Scientist: The target is a DUF4440 domain-containing protein from Saccharomonospora piscinae.

Target sequence: MSVSAGLVTEPADADKAAIAAVTQKLGAAWAKHDADTFAEQFVEQATMVIAGAYCDNRDEIREYMAGAYRGRFKDTRVIGKPINMRMLGDDVAILLTRGGVLEPGDTEPQHHRAVHACWVVVREGTQWRIAAYQNTPVHNPWPTTDD

Starting binder sequence: DDDDDDSELERILRQMLEDALEFADDNDDEDDADYMIEQLIWWLEFMLEMSDGEDSEALREALRFLRDIRRRRRRR

Co-folded model of the target and the binder:
Amino acid sequence: MSVSAGLVTEPADADKAAIAAVTQKLGAAWAKHDADTFAEQFVEQATMVIAGAYCDNRDEIREYMAGAYRGRFKDTRVIGKPINMRMLGDDVAILLTRGGVLEPGDTEPQHHRAVHACWVVVREGTQWRIAAYQNTPVHNPWPTTDD
Amino acid sequence: DDDDDDSELERILRQMLEDALEFADDNDDEDDADYMIEQLIWWLEFMLEMSDGEDSEALREALRFLRDIRRRRRRR
């Protein structure tokens, strides 16, 4: 009856802080447009799925971000406000955030660029790293009649 | 000894605070520096909310420290 109850648990405070530190390192790497450091936060066989891009490992993530920092993401920052976190067993966490890409001078994402993101983070040795990242728009991306 | 998790938490929080302050000092764009501080405040608030009933003093002290820094930067 309650087998699934043991799979979804609340993380310890040290694990929450360690996972937060991963997101902080990502934000700092993004601010410097440092694709190498950005990709280092992912496991080697990680995925990243975002609008217009599907990366299937760390090297693809690195190459995508290096290109994006020269174009789509140039001069931007990124934020993510944590909404929810839970463990799946002892070594996997699911983190949910709301945020997105910040244009220069903005303190929050533009309305149509805000995303909810799901981060699958795993304990790898003594560190936490991202195994999968995916996001979806907070707001409906389809044009609506102004009705 | 019995508080190894608390010691690890304190170490991680100290490193996060130091990294945020170094980023803030190294970045001439005050809006981006202020936003990094704000994100860490959001994380500490989130962690305290999840720890309802057994708050870590380390989390509360880190949050107080960052809120003081945010307050001082806003007075500029």

Colleague: Every structure and binding outcome here comes from computation, not measurement.

Scientist: Is binding gained or reduced with L13I/M16H/F46G in the binder?

Colleague: Reduced, by the prediction, so the starting design remains our template. Binder M16 lies against target A20, A21 and Q24, which histidine only grazes. F46 covers the target strand from P82 to M85, and glycine has no side chain to replace it. I13 gives up a faint contact, and the binder shifts. Lost nonpolar contact is the likely cost.

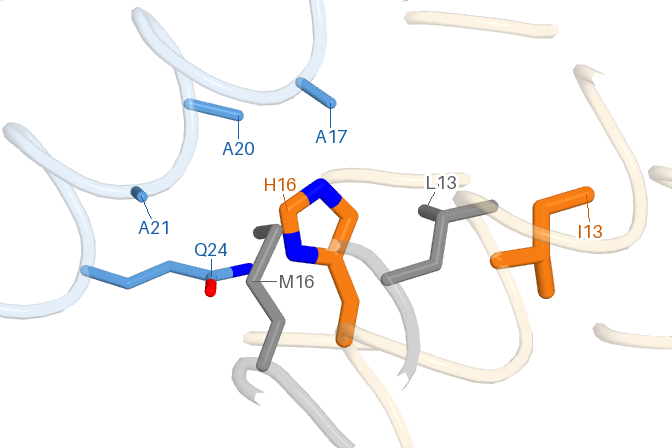
Binder edits M16H and L13I near target A17, A20, A21 and Q24, with old side chains gray, new ones orange and target residues blue. Each close-up shows one of several predicted models, with close polar atoms joined by dashes; some don't hold up in repeat predictions, and the text doesn't count them.

Scientist: If M36L/Q39W/M47E were the only difference from the template, would binding remain the same?

Colleague: No, it is predicted to fall sharply. In the template's second helix, M36 meets target A28, Q39 hydrogen-bonds to the backbone of target G80, and M47 rests against target K16 and A17. The variant cannot be placed reliably, so there are no new contacts to explain the drop.

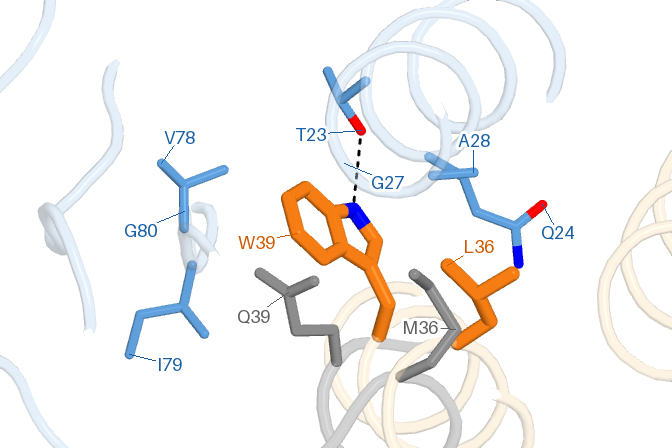
Binder edits Q39W and M36L with target Q24, A28, I79 and G80.

Scientist: I hear that D31E/D32G/Q39N binds more poorly than the template. Is that true?

Colleague: No, it is modelled to bind more strongly and becomes the template. The salt bridge to target R77 passes from binder position 32 to the longer E31. N39 keeps the hydrogen bond to target G80, while binder Y35 gains one to the backbone of target D106. No single edit can take the credit.

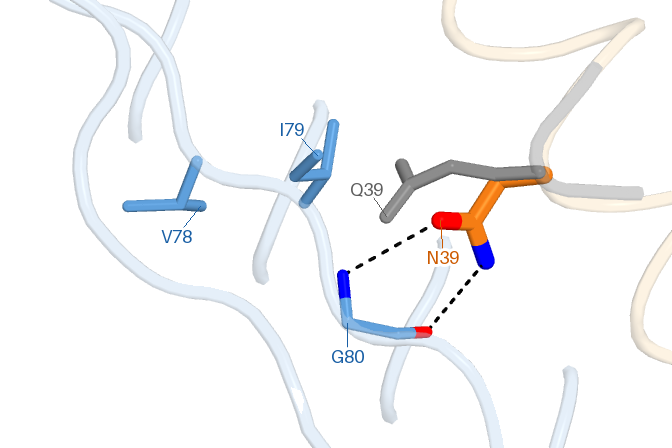
Binder edit Q39N beside target V78, I79 and G80.

Scientist: What happens when the binder carries M16Q/N27D/E31Y?

Colleague: Predicted binding deteriorates badly. Of methionine's contacts, Q16 keeps only target A21, and D27 loses touch with target K32. Y31 reaches the backbone of target D106 but, being uncharged, cannot keep the R77 salt bridge. Binder N39 also loses its hydrogen bond.

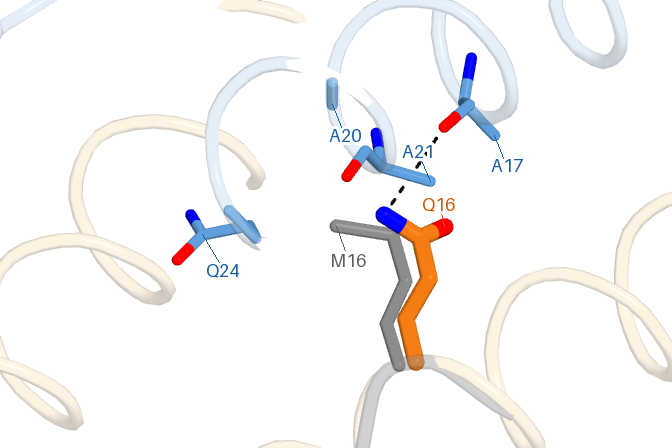
Binder edit M16Q with target A17, A20, A21 and Q24.

Scientist: How would you tag M36H: better, worse or tie?

Colleague: Much worse, in the prediction. Methionine fits against target Q24 and A28, while histidine hardly reaches them. The hydrogen bond from binder M16's backbone to Q24 disappears, as does the E31 salt bridge. A rigid, polar ring seems a poor substitute for a flexible, nonpolar chain here.

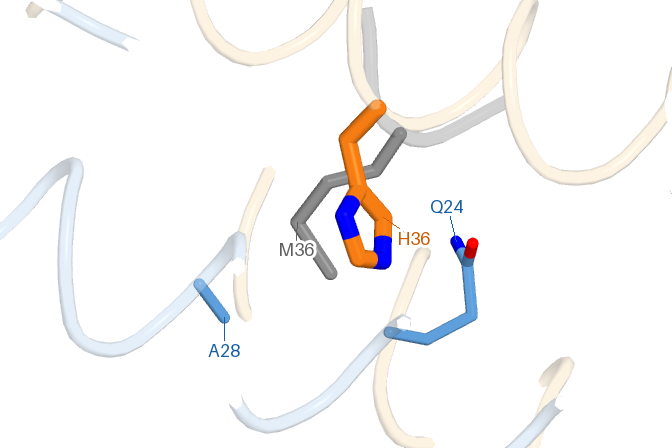
Binder edit M36H beside target Q24 and A28.

Scientist: Does W43L undermine what the template does well?

Colleague: Yes, predicted binding suffers heavily. The tryptophan spans target A20, P82, M85 and L95 and hydrogen-bonds to T23. Leucine keeps only A20 and P82. It is still hydrophobic, but apparently too small for this site, and it lacks the ring NH that can donate a hydrogen bond.

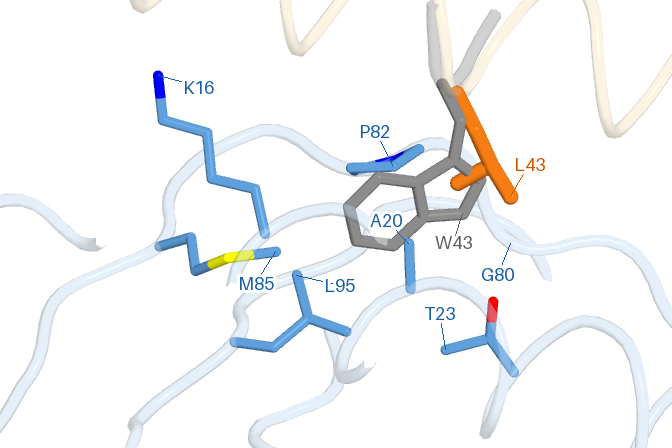
Binder edit W43L among target A20, T23, P82, M85 and L95.

Scientist: Do we gain or lose with E8D/I12F/N39R?

Colleague: We lose a great deal of predicted binding. In the template, E8 touches target A14, I12 sits against target A17 and A18, and N39 bonds to target G80. Phenylalanine and arginine may crowd these spots, but the variant has no dependable placement to confirm that.

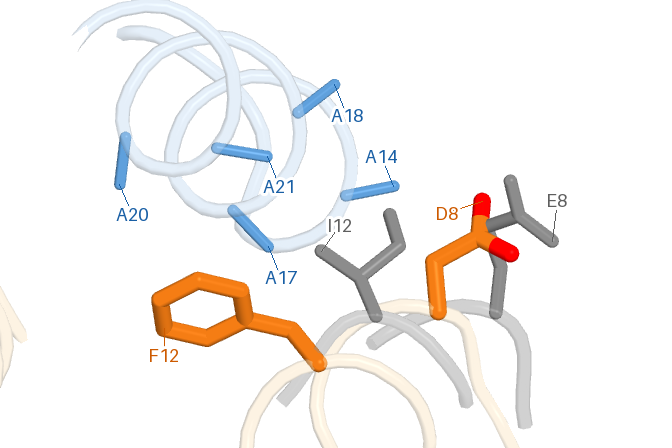
Binder edits I12F and E8D near target A14, A17 and A18.

Scientist: With only F23V/E31A/L40E changed, would binding stay the same?

Colleague: No, it is expected to decrease. Binder F23 covers target A28, A31 and K32, and the smaller valine misses K32. Alanine at binder position 31 drops the R77 salt bridge, while E40, like leucine, only skims target Q24. New salt bridges to target K25 and K32 evidently don't compensate.

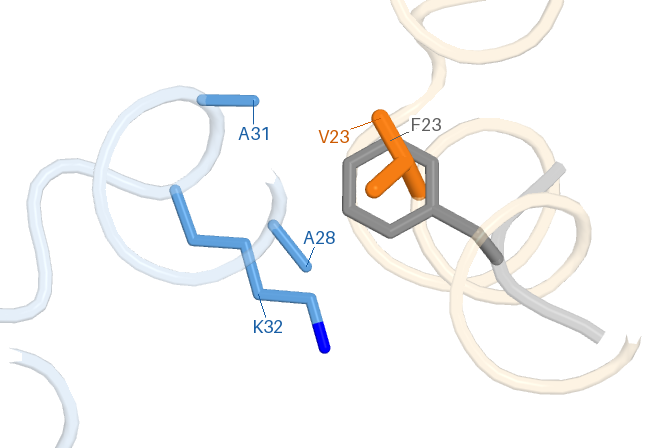
Binder edit F23V with target A28, A31 and K32.

Scientist: Someone suggests D19E/N39D/D55A is weaker than the template. What's your opinion?

Colleague: Computed binding is comparable, and the template stays. The longer E19 gains a hydrogen bond to target Q24, while D39 trades the G80 bond for contact with target I79. A55 removes a negative charge near target D13, along with most of that contact. These effects may cancel.

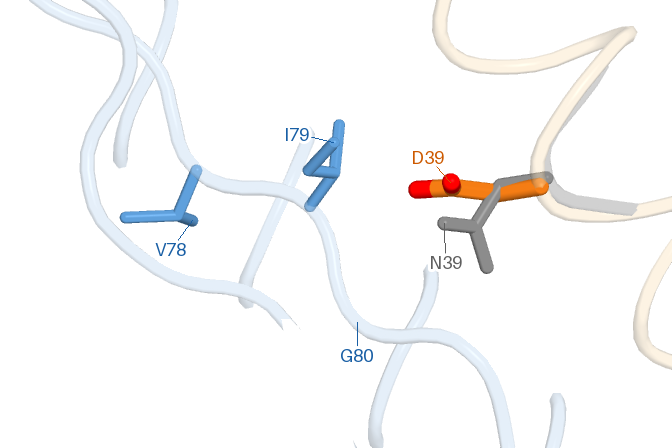
Binder edit N39D beside target V78, I79 and G80.

Scientist: What does M16A/F23M/D55N do to binding?

Colleague: It probably deteriorates, going by the prediction. Alanine is too short to keep M16's contacts, and M23 holds only target A28 out of the patch phenylalanine covered. N55 turns a like-charge encounter with target D13 into a hydrogen bond, but the first helix's lost contact seems to matter more.

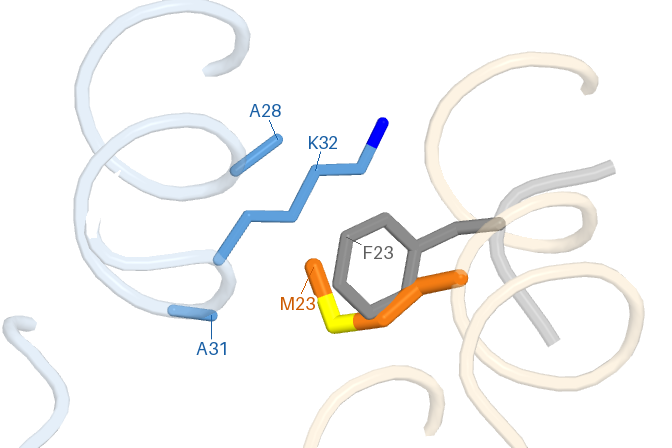
Binder edit F23M with target A28, A31 and K32.

Scientist: Better, worse or tie for A20L?

Colleague: Better, as modelled, and this edit joins the template. Its own contacts don't explain why, since leucine only brushes target Q24, as alanine did. Elsewhere, binder I12 picks up target A14 and binder Y35 regains target I79. Leucine may help seat the binder's helices, though that is an inference.

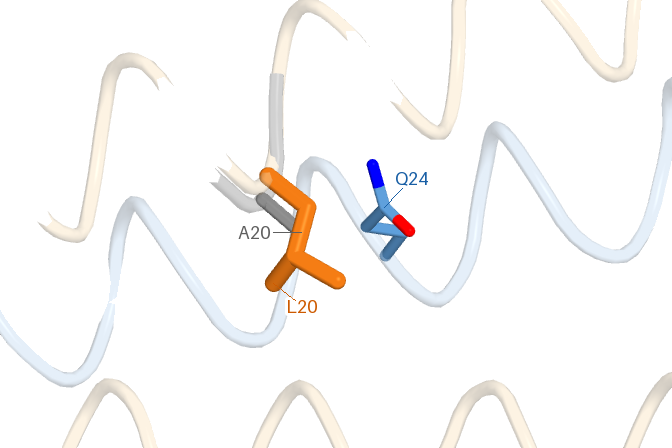
Binder edit A20L near target Q24.

Scientist: Does M36H/W43L/F46Y undercut the template?

Colleague: Yes, severely, according to the prediction. No trustworthy bound arrangement emerges. M36H and W43L were each very costly alone, so this step says little about adding a hydroxyl to F46, beside the target's P82 to M85 strand.

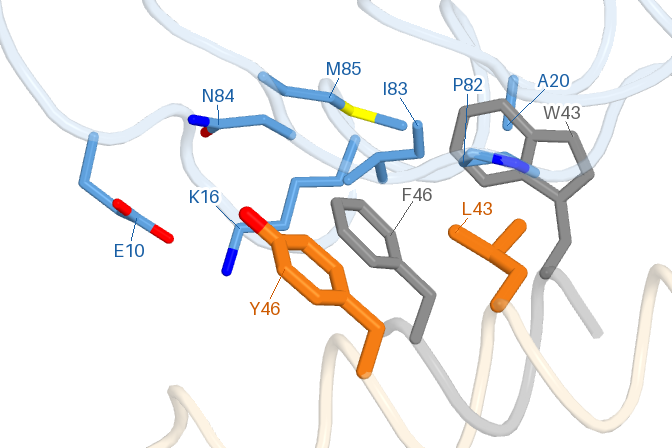
Binder edits W43L and F46Y with target A20, P82, I83, N84 and M85.

Scientist: Is binding gained or reduced with I12W/L20T/N39K?

Colleague: Greatly reduced, in the computed result. W12 exchanges target A14 for A21, and K39 loses the hydrogen bond to target G80. T20 bonds to target Q24, but binder M16 loses its hold on that residue. The step also removes the helpful leucine, so there are several possible causes.

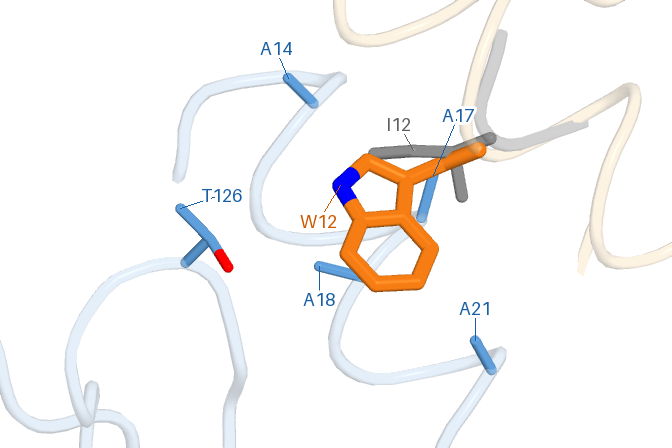
Binder edit I12W near target A14, A17, A18 and A21.

Scientist: If M36K were the only difference, would binding hold?

Colleague: No, the prediction is that it decreases. Lysine keeps methionine's contact with target A28 and adds hydrogen bonds to Q24, yet binder M16 loses Q24 and F23 loses target K32. As with histidine, a polar residue here appears to unsettle the first helix's grip.

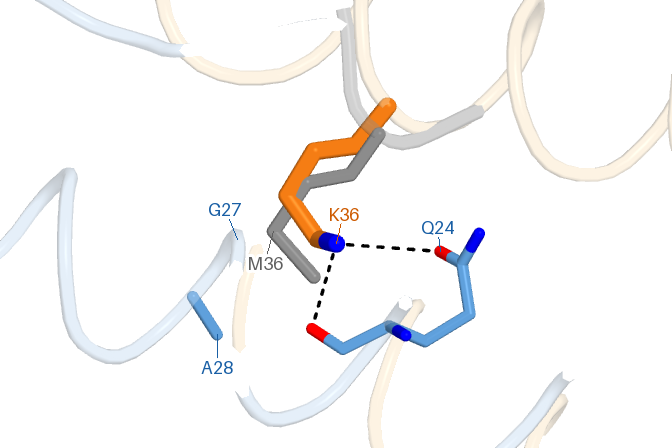
Binder edit M36K with target Q24, G27 and A28.

Scientist: Is it true that E8V/I12V/L20F binds more poorly?

Colleague: Yes, that is what's predicted. V8 still touches target A14, but V12 retains only A17 of the alanines isoleucine reached. F20 makes no lasting target contact, and binder M16 again lets go of Q24. Shortening position 12 and replacing L20 could both contribute.

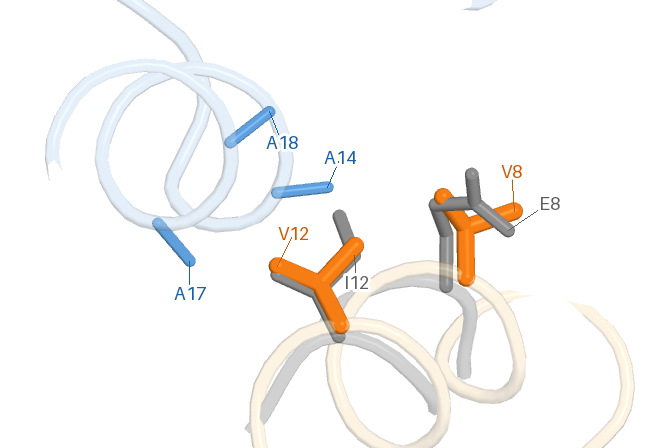
Binder edits I12V and E8V beside target A14, A17 and A18.

Scientist: What happens with G32A/N39Q/F46W?

Colleague: Predicted binding stays about level, so we keep the template. Binder A32 makes firmer contact with target R77 than glycine did, and Q39 preserves the G80 bond. W46 covers the same strand as phenylalanine, adding target K16 and a hydrogen bond to the I83 backbone, while binder Y35 loses target I79. The larger ring seems tolerated.

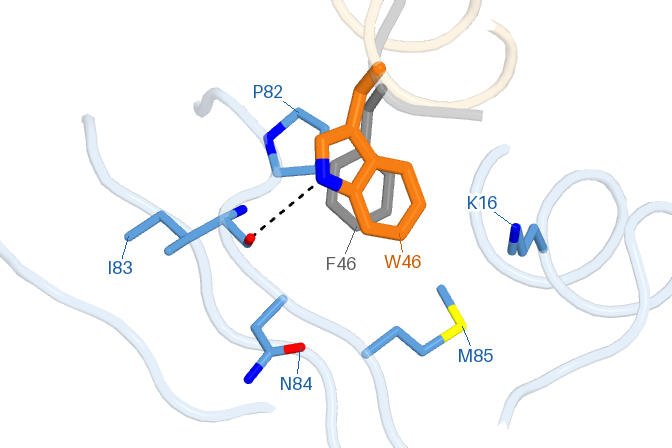
Binder edit F46W with target K16, P82, I83, N84 and M85.

Scientist: Which tag fits A33I/Y35T/W43L: better, worse or tie?

Colleague: Worse, as computed. Binder position 33 stays clear of the target. Y35 reaches target R77, I79, L102 and D106, whereas threonine keeps only R77. L43 again forfeits target T23, M85 and L95. The contacts don't show why the loss is milder than with W43L alone on the earlier template.

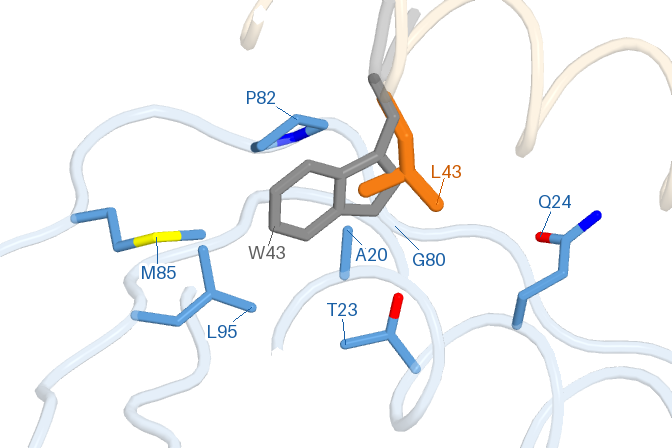
Binder edit W43L with target A20, T23, Q24, P82, M85 and L95.

Scientist: Which design comes out best overall?

Colleague: The one carrying A20L/D31E/D32G/Q39N. It has a confidently modelled interface and is predicted to bind better than the start.

Its sequence is: DDDDDDSELERILRQMLEDLLEFADDNDDEEGADYMIENLIWWLEFMLEMSDGEDSEALREALRFLRDIRRRRRRR

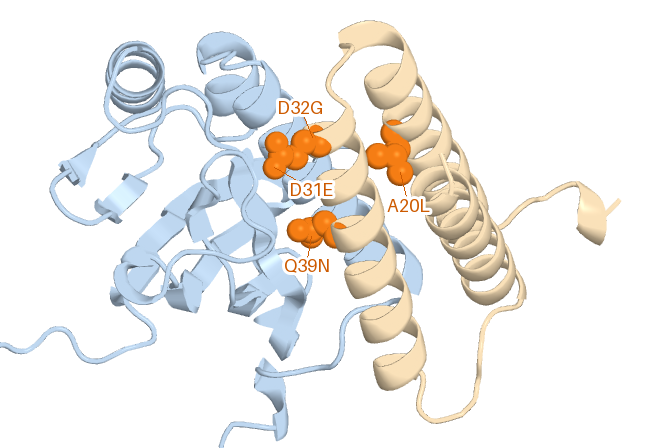
The whole final complex, with the target pale blue, the binder pale orange and side chains that differ from the start as orange spheres.

Scientist: So what does this target want from a binder?

Colleague: The predictions favor broad nonpolar contact with a few well-placed polar links. Single edits give the clearest evidence: tryptophan at binder position 43 to span target A20, P82, M85 and L95, methionine at 36 against target Q24 and A28, and leucine at 20, which probably acts indirectly.

Combined edits suggest keeping binder I12, M16 and F23 along the target's alanine-rich helix, Y35 reaching toward its D106 loop, and a large aromatic at 46 over its P82 to M85 strand. They also favor glutamate at binder position 31 for target R77, and a modest polar side chain at 39, such as asparagine or glutamine, near the target's G80 backbone.

The predictions argue against shrinking the large anchors or putting histidine or lysine at 36. Bulky or positive residues at 39, and aromatics at 12, appear only in variants that fare badly, though never as lone edits. An extra hydrogen bond or salt bridge is not expected to help if it costs the nonpolar contacts around it.